User: A phenylalanine sits in a loop between helices of my target, a bacterial IS200/IS605 family transposase, and my antibody Fv is modelled against that site.

Target: MPHTYSNLLTHIVFSTKERRHLLTKEINSELYAYLGGLVKELNGKPVSINGVSDHVHMLIILPPTVNISDAMRFVKTNSSKWVSKRFGVPFAWQTGYGAFSVSRSQADTVAVYIERQEQQHQRFDFRNEFLLLLRKYEVEFDERFLWT

Starting Fv: VH: QVQLVQSGAEVKKPGSSVKVSCKASGGTISNAFVSWVRQAPGQGLEWMGWIIPKYRVENYAQKFQGRVIITADESSNTAYMELNSLKSEDTAVYYCAKSKNFDEADPFGVGDMYLLIWGQGTMVTVSS VL: DIVLTQTPLSLPVSLGDQASISCRSSQSLLDGDGDNLLHWYLQKPGQSPKLLIYKASNRDSGVPDRFSGSGSGTDFTLKISRVEAEDLGVYFCSQDYGTQPITFGAGTKLELK

Predicted structure:
Amino acid sequence: MPHTYSNLLTHIVFSTKERRHLLTKEINSELYAYLGGLVKELNGKPVSINGVSDHVHMLIILPPTVNISDAMRFVKTNSSKWVSKRFGVPFAWQTGYGAFSVSRSQADTVAVYIERQEQQHQRFDFRNEFLLLLRKYEVEFDERFLWT
Amino acid sequence: QVQLVQSGAEVKKPGSSVKVSCKASGGTISNAFVSWVRQAPGQGLEWMGWIIPKYRVENYAQKFQGRVIITADESSNTAYMELNSLKSEDTAVYYCAKSKNFDEADPFGVGDMYLLIWGQGTMVTVSS
Amino acid sequence: DIVLTQTPLSLPVSLGDQASISCRSSQSLLDGDGDNLLHWYLQKPGQSPKLLIYKASNRDSGVPDRFSGSGSGTDFTLKISRVEAEDLGVYFCSQDYGTQPITFGAGTKLELK
């Protein structure tokens, strides 16, 4: 067994294509468990997964052998196919995602935030939430390309 | 304790622009909602937009979209509202108002939006 | 936009009277945390507005206990148990529910008979 010891806790955010409100409560009642299963197939740990009709938040731990981009391609590709097949609807994720590191001391607070997505979005839309996350984590971006 | 002091009254011609400042003392504006609200003579209150200065996230009322620009300068603890293409119906007192500061221990740092502290107002008169 | 309808628009009183002001919202202002996102402001003559009541029923610091707010969902009331001269002015309700624009009621002018 390798002598690598890690806890790489990541908060991931991604949306439906064009931020369309495609994720019904029926879809979401099964989707979060399916996403958790995909994370486990990568030998990761799903800590919290939740969302609303136009986007999903995941708090996950990935093994050091799996980079975020490969993980997200696997998760988005398989969940998109699964939603389309399981519910008989056209479905696509928007290209891209946000990924933000989380310290162990912040993990419970982030998990609560993720669990309260319905309440969060009664005061703050996804566009403003995502901009806030990018600015708070000092991620460089060009607003012209953020939603295109 | 926190006070908001706005720039002085202005008289403007139609088609021009105005930029009103709102300087805070006794506390920071950075981690709060700073809103702009106007009141035409003898009329009620009309919300124009807000900014969260620390994160430079803004939201505007659709009526003012494209004409209003709300900005902030954290180093001077000052928010600004610029209104372009002025018309006579833009004659009003313009207020800045600030929410409670967000809890810094909350990793998302966003709290209540209600307007806790108000500036004294700036009269803007638009006439030919 | 969420419309707030205040009644009455003018409320003449004598000092010491009880006063009651209504604010009705075009949709529920109750959020998922159980908070009603409806607030009351007083604008005294020649002054800027000042917060009185936040989240329907909570008095701001320094607001006398003769002011009370009540209501939930769509129907809200501000009461003044014994009107004093310093209470005269225009009362506005306001909402900040959801991602919709912040809106105000038209105001209620509390004035002497």
């Amino acid at each position: 067994m390798p002598h690598t010891y890690s806890n790489l806790l990541t908060h991931i955010v991604f949306s439906t294509k064009e931020r369309r409100h495609l994720l019904t409560k029926e879809i979401n009642s099964e989707l979060y468990a399916y996403l958790g299963g995909l994370v486990k197939e990568l030998n990761g740990k799903p800590v919290s997964i939740n969302g609303v009709s136009d986007h999903v938040h995941m708090l996950i731990i990935l093994p050091p052998t799996v980079n975020i981009s490969d993980a997200m391609r696997f998760v988005k590709t398989n969940s998109s196919k699964w939603v389309s097949k399981r519910f008989g609807v056209p479905f696509a994720w928007q290209t891209g995602y946000g990924a933000f590191s989380v310290s162990r001391s912040q993990a419970d607070t982030v998990a609560v935030y993720i669990e309260r997505q319905e309440q969060q979005h009664q005061r703050f839309d996804f566009r403003n939430e995502f901009l806030l996350l990018l600015r708070k984590y000092e991620v460089e971006f060009d607003e012209r390309f953020l939603w295109t | 304790q926190v006070q908001l002091v706005q720039s002085g009254a202005e008289v403007k011609k139609p088609g021009s622009s105005v930029k009103v400042s709102c300087k805070a003392s006794g506390g920071t504006i950075s981690n709060a909602f700073v809103s702009w609200v106007r009141q035409a003579p003898g009329q009620g209150l009309e919300w124009m937009g807000w900014i969260i200065p620390k994160y430079r996230v803004e939201n505007y009322a659709q009526k003012f979209q494209g004409r209003v620009i709300i900005t902030a300068d954290e180093s001077s603890n000052t928010a600004y509202m610029e209104l372009n293409s002025l018309k006579s119906e833009d004659t009003a007192v313009y207020y800045c108002a600030k929410s409670k500061n967000f809890d810094e221990a909350d990793p998302f740092g966003v709290g209540d939006m209600y307007l806790l502290i108000w500036g004294q107002g700036t009269m803007v008169t638009v006439s030919s | 936009d969420i419309v707030l309808t205040q009644t009455p628009l003018s409320l003449p009183v004598s000092l010491g009277d009880q006063a009651s002001i209504s604010c009705r919202s075009s949709q529920s202002l109750l959020d998922g945390d159980g908070d009603n996102l409806l607030h009351w402001y007083l604008q005294k003559p020649g002054q800027s507005p000042k917060l009185l009541i936040y989240k329907a029923s909570n008095r701001d610091s320094g607001v006398p206990d003769r002011f009370s707010g009540s209501g939930s969902g769509t129907d809200f009331t501000l009461k003044i148990s014994r009107v004093e001269a310093e209470d005269l002015g225009v009362y506005f309700c306001s909402q900040d529910y959801g991602t919709q624009p912040i809106t105000f009621g038209a105001g209620t002018k509390l004035e002497l008979k």

Model: That is F124, beside R123. Numbering is sequential along each chain; binder residues carry VH or VL, and the rest are the target's. Every structure and binding outcome here comes from calculation, not experiment. Each step is compared with the reference, the best design so far.

User: Does VL D31R make the binder stickier?

Model: No, it is predicted to be less sticky. VL D31 in CDR-L1 forms a salt bridge with R123, and the variant has no reliable pose. Arginine probably turns attraction into repulsion.

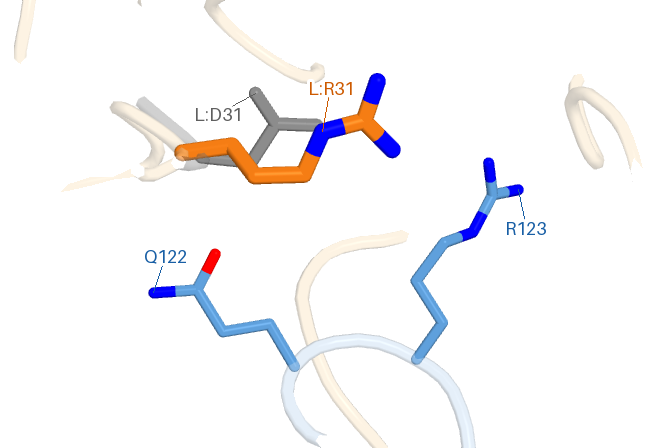
VL D31R near Q122 and R123, with the old side chain gray, the new orange and target residues blue. These views use one predicted model apiece and draw its polar contacts as dashes; the text counts only contacts that most of the models share.

User: Do VH R56Y, P107F and D112G with VL L37Y give the target a stronger partner?

Model: No, a far weaker predicted partner, with no trustworthy pose. Originally VH R56 meets R135, VH P107 touches T109, and VH D112 and VL L37 engage R123. Losing the aspartate's charge may hurt, but no swap is isolated.

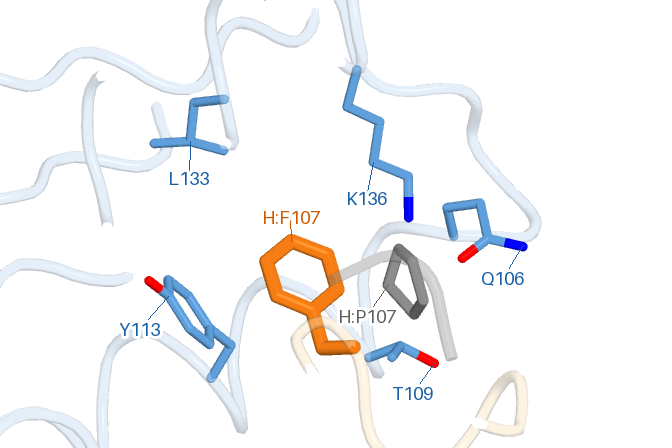
VH P107F, laid onto the earlier pose, near T109, Y113 and K136.

User: Is VL G98R expected to increase affinity?

Model: No, a large decrease is expected. This CDR-L3 glycine hydrogen-bonds to Q122, backbone to backbone. The variant's placement is uncertain; such a close approach may leave no room for a side chain.

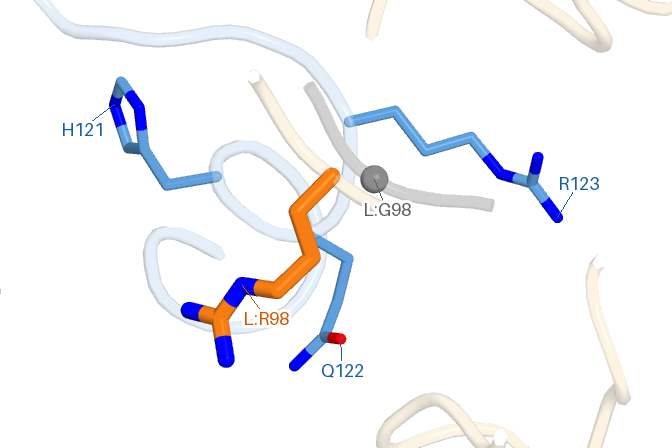
VL G98R near H121, Q122 and R123.

User: Does VH Y55E, V57W and M113S with VL D35Y outperform the reference?

Model: No, it underperforms badly in prediction, without a settled pose. In CDR-H2, VH Y55 lies against L132, R135 and K136, and VH V57 against N128, L131 and L132. Charge or bulk may disrupt this partly greasy patch. The other two positions only graze R123.

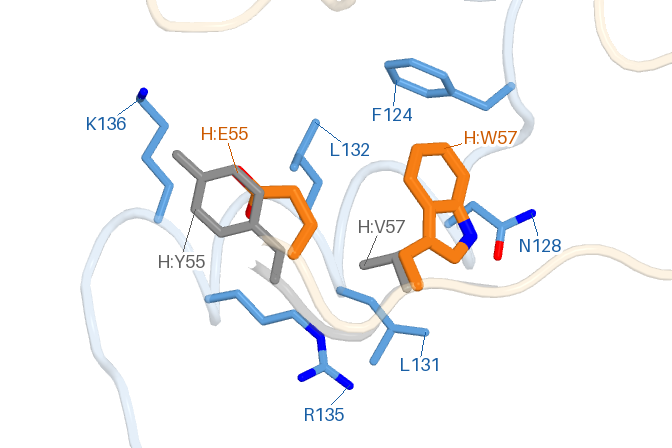
VH V57W and Y55E near L131, L132 and R135.

User: Is complex formation favoured by VH D112E with VL D35N and L37F?

Model: Neither favoured nor disfavoured, by prediction. VH E112 loses the salt bridge to R123, VL N35 makes no lasting contact, and VL F37 rests on R123 as leucine did. That bridge looks dispensable here. The reference stays.

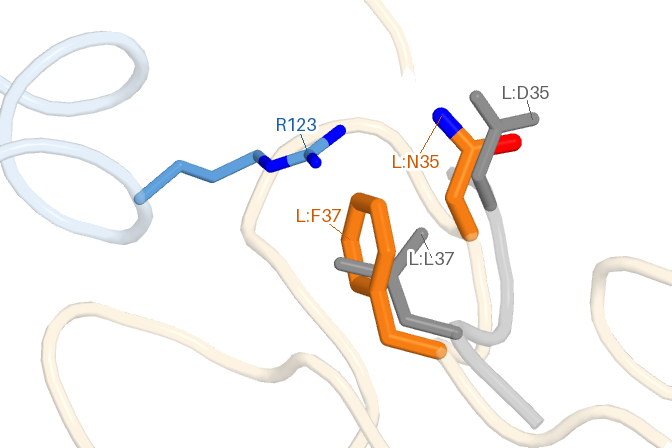
VL L37F and D35N beside R123.

User: Does VH P107F with VL G32S and T99Y make it stickier?

Model: Yes, predicted stickier, and this becomes the reference. VH F107 in CDR-H3 keeps its backbone bond to K136 and trades T109 for packing on K136 and Y137. VL S32 exchanges a Q122 bond for contact with Q119. VL Y99 retains F124, leaves D125 and bonds to Q122's backbone. The added aromatic surface may help, though the credit is shared.

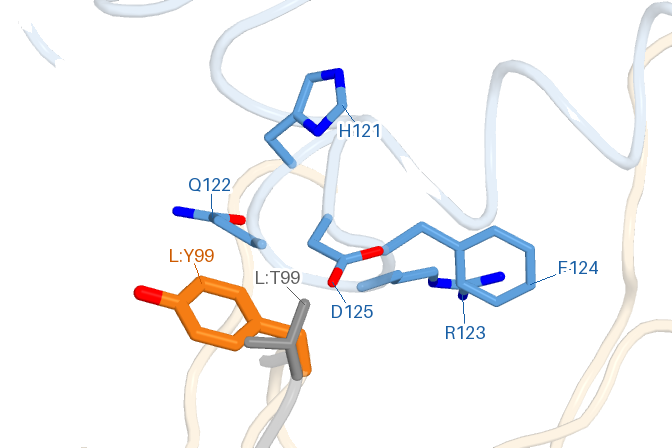
VL T99Y near Q122, F124 and D125.

User: Do VH A105N and G109S with VL S32N and Y97F make a stronger partner?

Model: Yes, a stronger predicted partner, so all four carry forward. VL N32 keeps Q119 and adds backbone and side-chain hydrogen bonds to Q122; pairing amides plausibly helps. VH S109 preserves glycine's bond to K136, VH N105 stays off the target, and VL F97 still skims Q122. Nearby, VL D35 gains a salt bridge with R123.

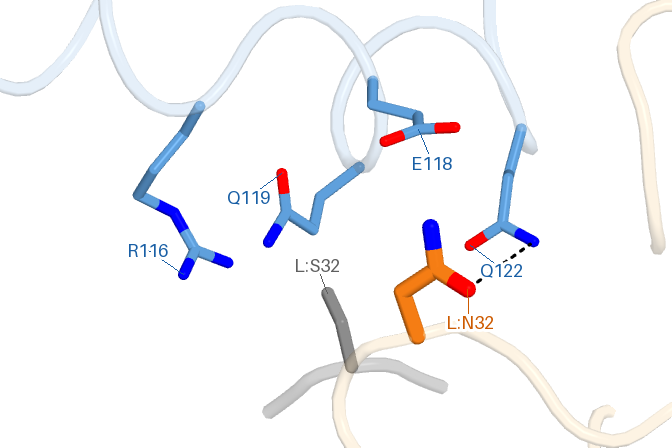
VL S32N near Q119 and Q122.

User: Should affinity rise with VH V57H, F107Q and D112W plus VL Y99N?

Model: No, a steep fall is expected. VH H57 adds hydrogen bonds to N128 and R135, but VH Y55 loses R135. VH Q107 gives up packing on K136 and Y137, VL N99 leaves F124, and VH W112 replaces a salt bridge with packing on R123. The new bonds apparently cannot repay these losses.

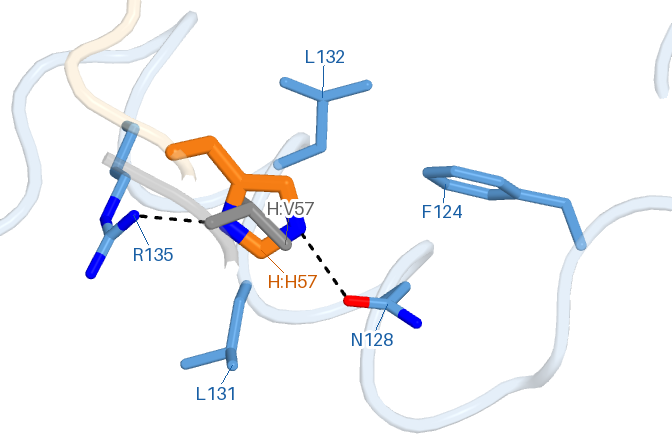
VH V57H near N128, L131, L132 and R135.

User: Does VL G98T outperform the reference?

Model: No, it is computed to underperform. Threonine loses glycine's bond to Q122. Neighbours find new backbone bonds, but VL D31 loses its R123 bridge and VL N32 loosens from Q122. As with arginine, a side chain seems to crowd this spot.

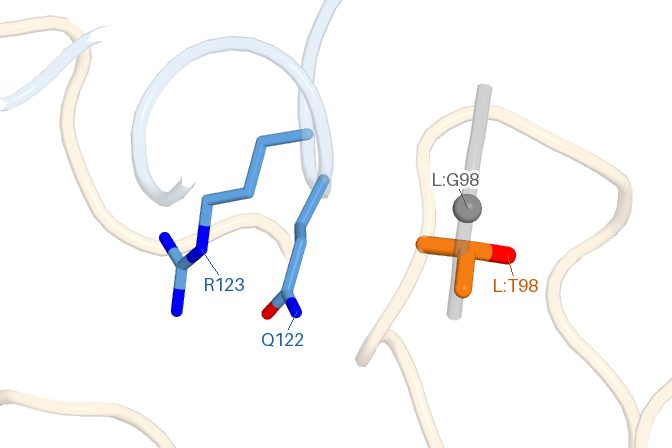
VL G98T near Q122 and R123.

User: Is the complex favoured by VH M113L?

Model: Favoured in the model, giving a new reference. Methionine touches F124, whereas leucine has no lasting target contact. VH I52 gains L132 and VH N59 bonds to N128, while VH F33 and W50 leave F124 and VH D112 loses its bridge. The contacts don't clearly explain the gain; CDR-H3 may settle differently.

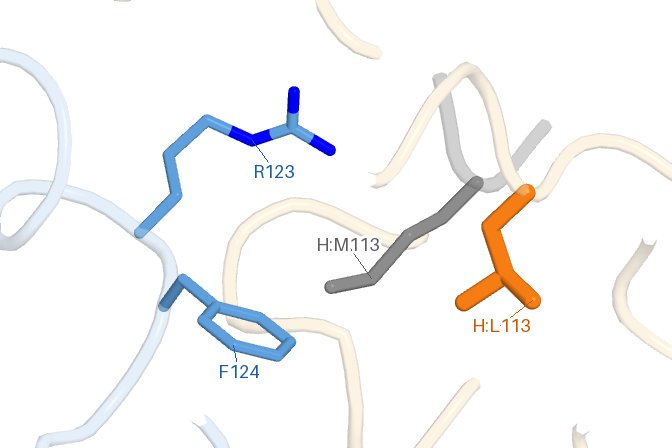
VH M113L near R123 and F124.

User: Do VH R56D, V57Q and F108L with VL D31L make it stickier?

Model: No, far less sticky in prediction. VH D56 relieves a like-charge pairing and bonds to R135. VH Q57 bonds to N128 but leaves L132, and VL L31 lies on Q122 and R123 without a charge. VH L108 keeps Y113 and L133 and gains L132, but loses T109 and V110, perhaps underfilling the ring's space.

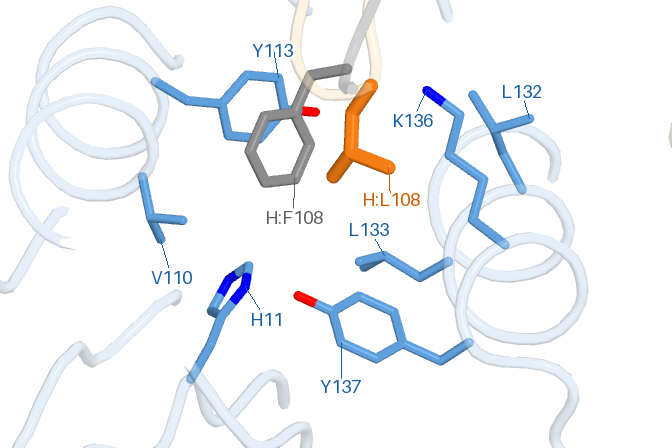
VH F108L near the target's V110, Y113, L132 and L133.

User: Would VH V57W and E58L with VL L37E and Y99W give a stronger partner?

Model: No, a much weaker one is predicted, with no dependable pose. Tryptophans may be too large where VH V57 meets L131 and L132 and VL Y99 meets R123 and F124. VL L37's packing on R123 is also at stake, while VH E58 only brushes R127.

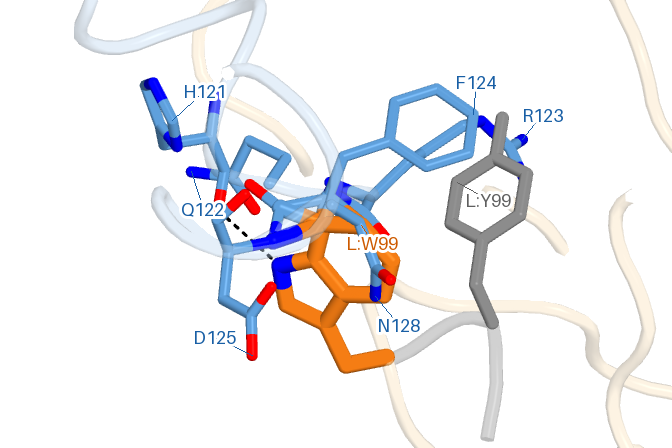
VL Y99W near R123, F124 and D125.

User: Is higher affinity expected from VH Y55L and S109D with VL L30V?

Model: No, much lower affinity is expected, and the pose is unresolved. VH S109 and VL L30 make backbone bonds to K136 and Q122, which depend on loop shape. Like glutamate earlier, leucine may not replace VH Y55's broad ring against L132, R135 and K136.

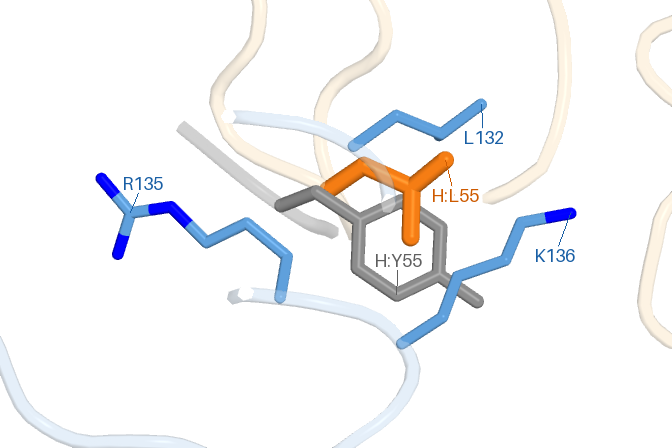
VH Y55L near L132, R135 and K136.

User: Does VH W50H and F108L with VL F97K and Y99M beat the reference at binding?

Model: No, it is predicted to fall far short. VH L108 again loses T109 and V110, and VH F107 shifts off Y137. VL K97 loses close contact with Q122 and R123, perhaps repelled by the arginine. VL M99 keeps tyrosine's partners, and VH H50 drops a faint touch on N128.

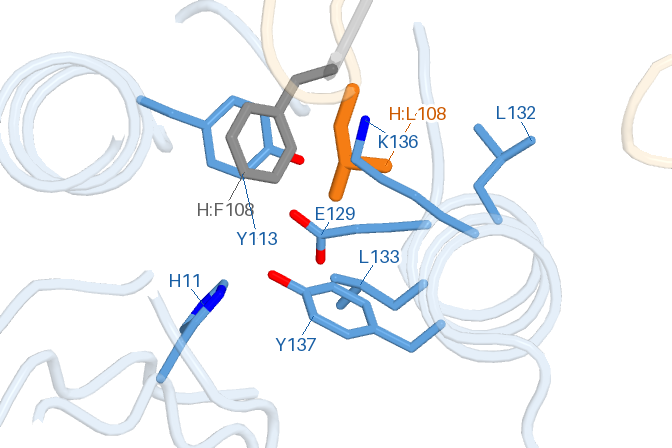
VH F108L near Y113, L132 and L133.

User: Do VH I52L, N59T and F108H with VL F97R favour the complex?

Model: It is strongly disfavoured in the model, with no credible pose. Histidine is more polar than VH F108's greasy surroundings, and VL R97 would put positive charge by R123. Contacts from VH I52 to L132 and VH N59 to N128 may suffer too.

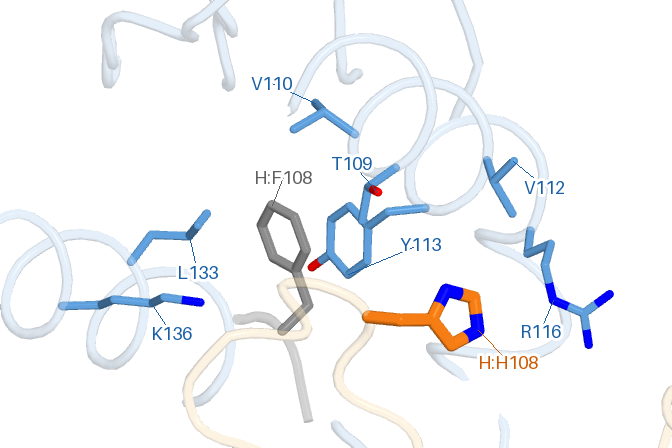
VH F108H near the target's T109, V110, Y113 and L133.

User: Does VL Y99V make it stickier?

Model: No, it is predicted to be less sticky. Valine keeps R123 and F124, adding D125 and a backbone bond to Q122. VH F33 and W50 return to F124, but VH I52 loses L132 and VH N59 loses N128. Tyrosine may support a better overall fit.

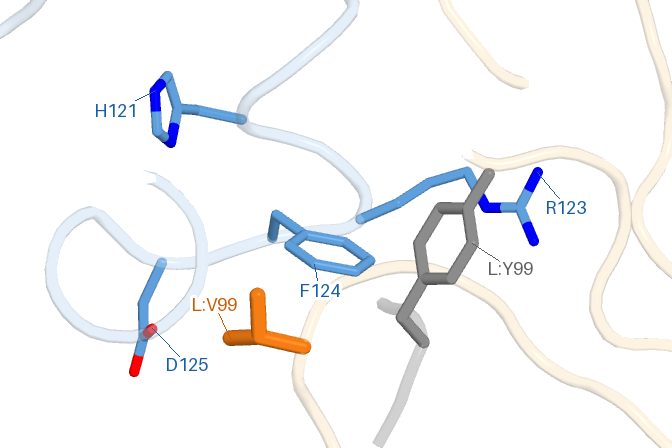
VL Y99V near R123, F124 and D125, with the old binder laid onto the new pose.

User: Which design is best overall?

Model: The one carrying VH A105N, P107F, G109S and M113L with VL G32N, Y97F and T99Y. It is predicted to bind far better than the start, with a confidently modelled interface.

Final Fv: VH: QVQLVQSGAEVKKPGSSVKVSCKASGGTISNAFVSWVRQAPGQGLEWMGWIIPKYRVENYAQKFQGRVIITADESSNTAYMELNSLKSEDTAVYYCAKSKNFDENDFFSVGDLYLLIWGQGTMVTVSS VL: DIVLTQTPLSLPVSLGDQASISCRSSQSLLDNDGDNLLHWYLQKPGQSPKLLIYKASNRDSGVPDRFSGSGSGTDFTLKISRVEAEDLGVYFCSQDFGYQPITFGAGTKLELK

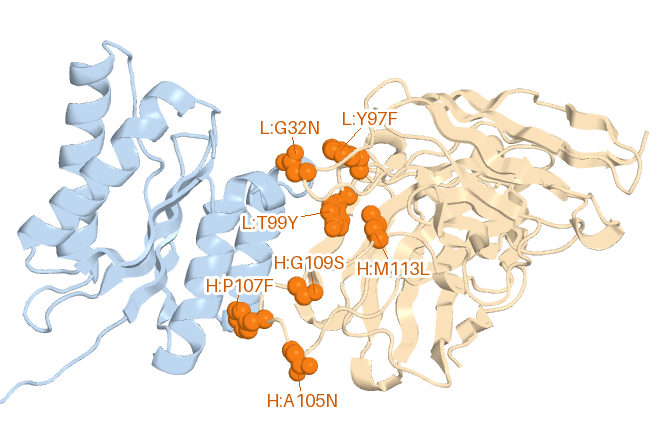
The whole final complex, target pale blue and binder pale orange, with changed side chains as orange spheres.

User: What does this target want from a binder?

Model: The predictions favour aromatic rings on its nonpolar surfaces: VH F108 against T109, V110, Y113 and L133, VH F107 against K136 and Y137, VH Y55 along L132 and R135, and VL Y99 on R123 and F124. They favour compact hydrophobics at VH 52 and 57, leucine at VH 113, and amides at VL 32 and VH 59 for Q122 and N128. Acidic VL D31, D33 and D96 complement R116 and R123.

They disfavour positive charge near R123, side chains at VL 98, and trading packed rings for smaller or polar groups. Only the preferences at VL 31, 98 and 99 and VH 113 rest on single swaps; the others are inferred from combined swaps or modelled contacts.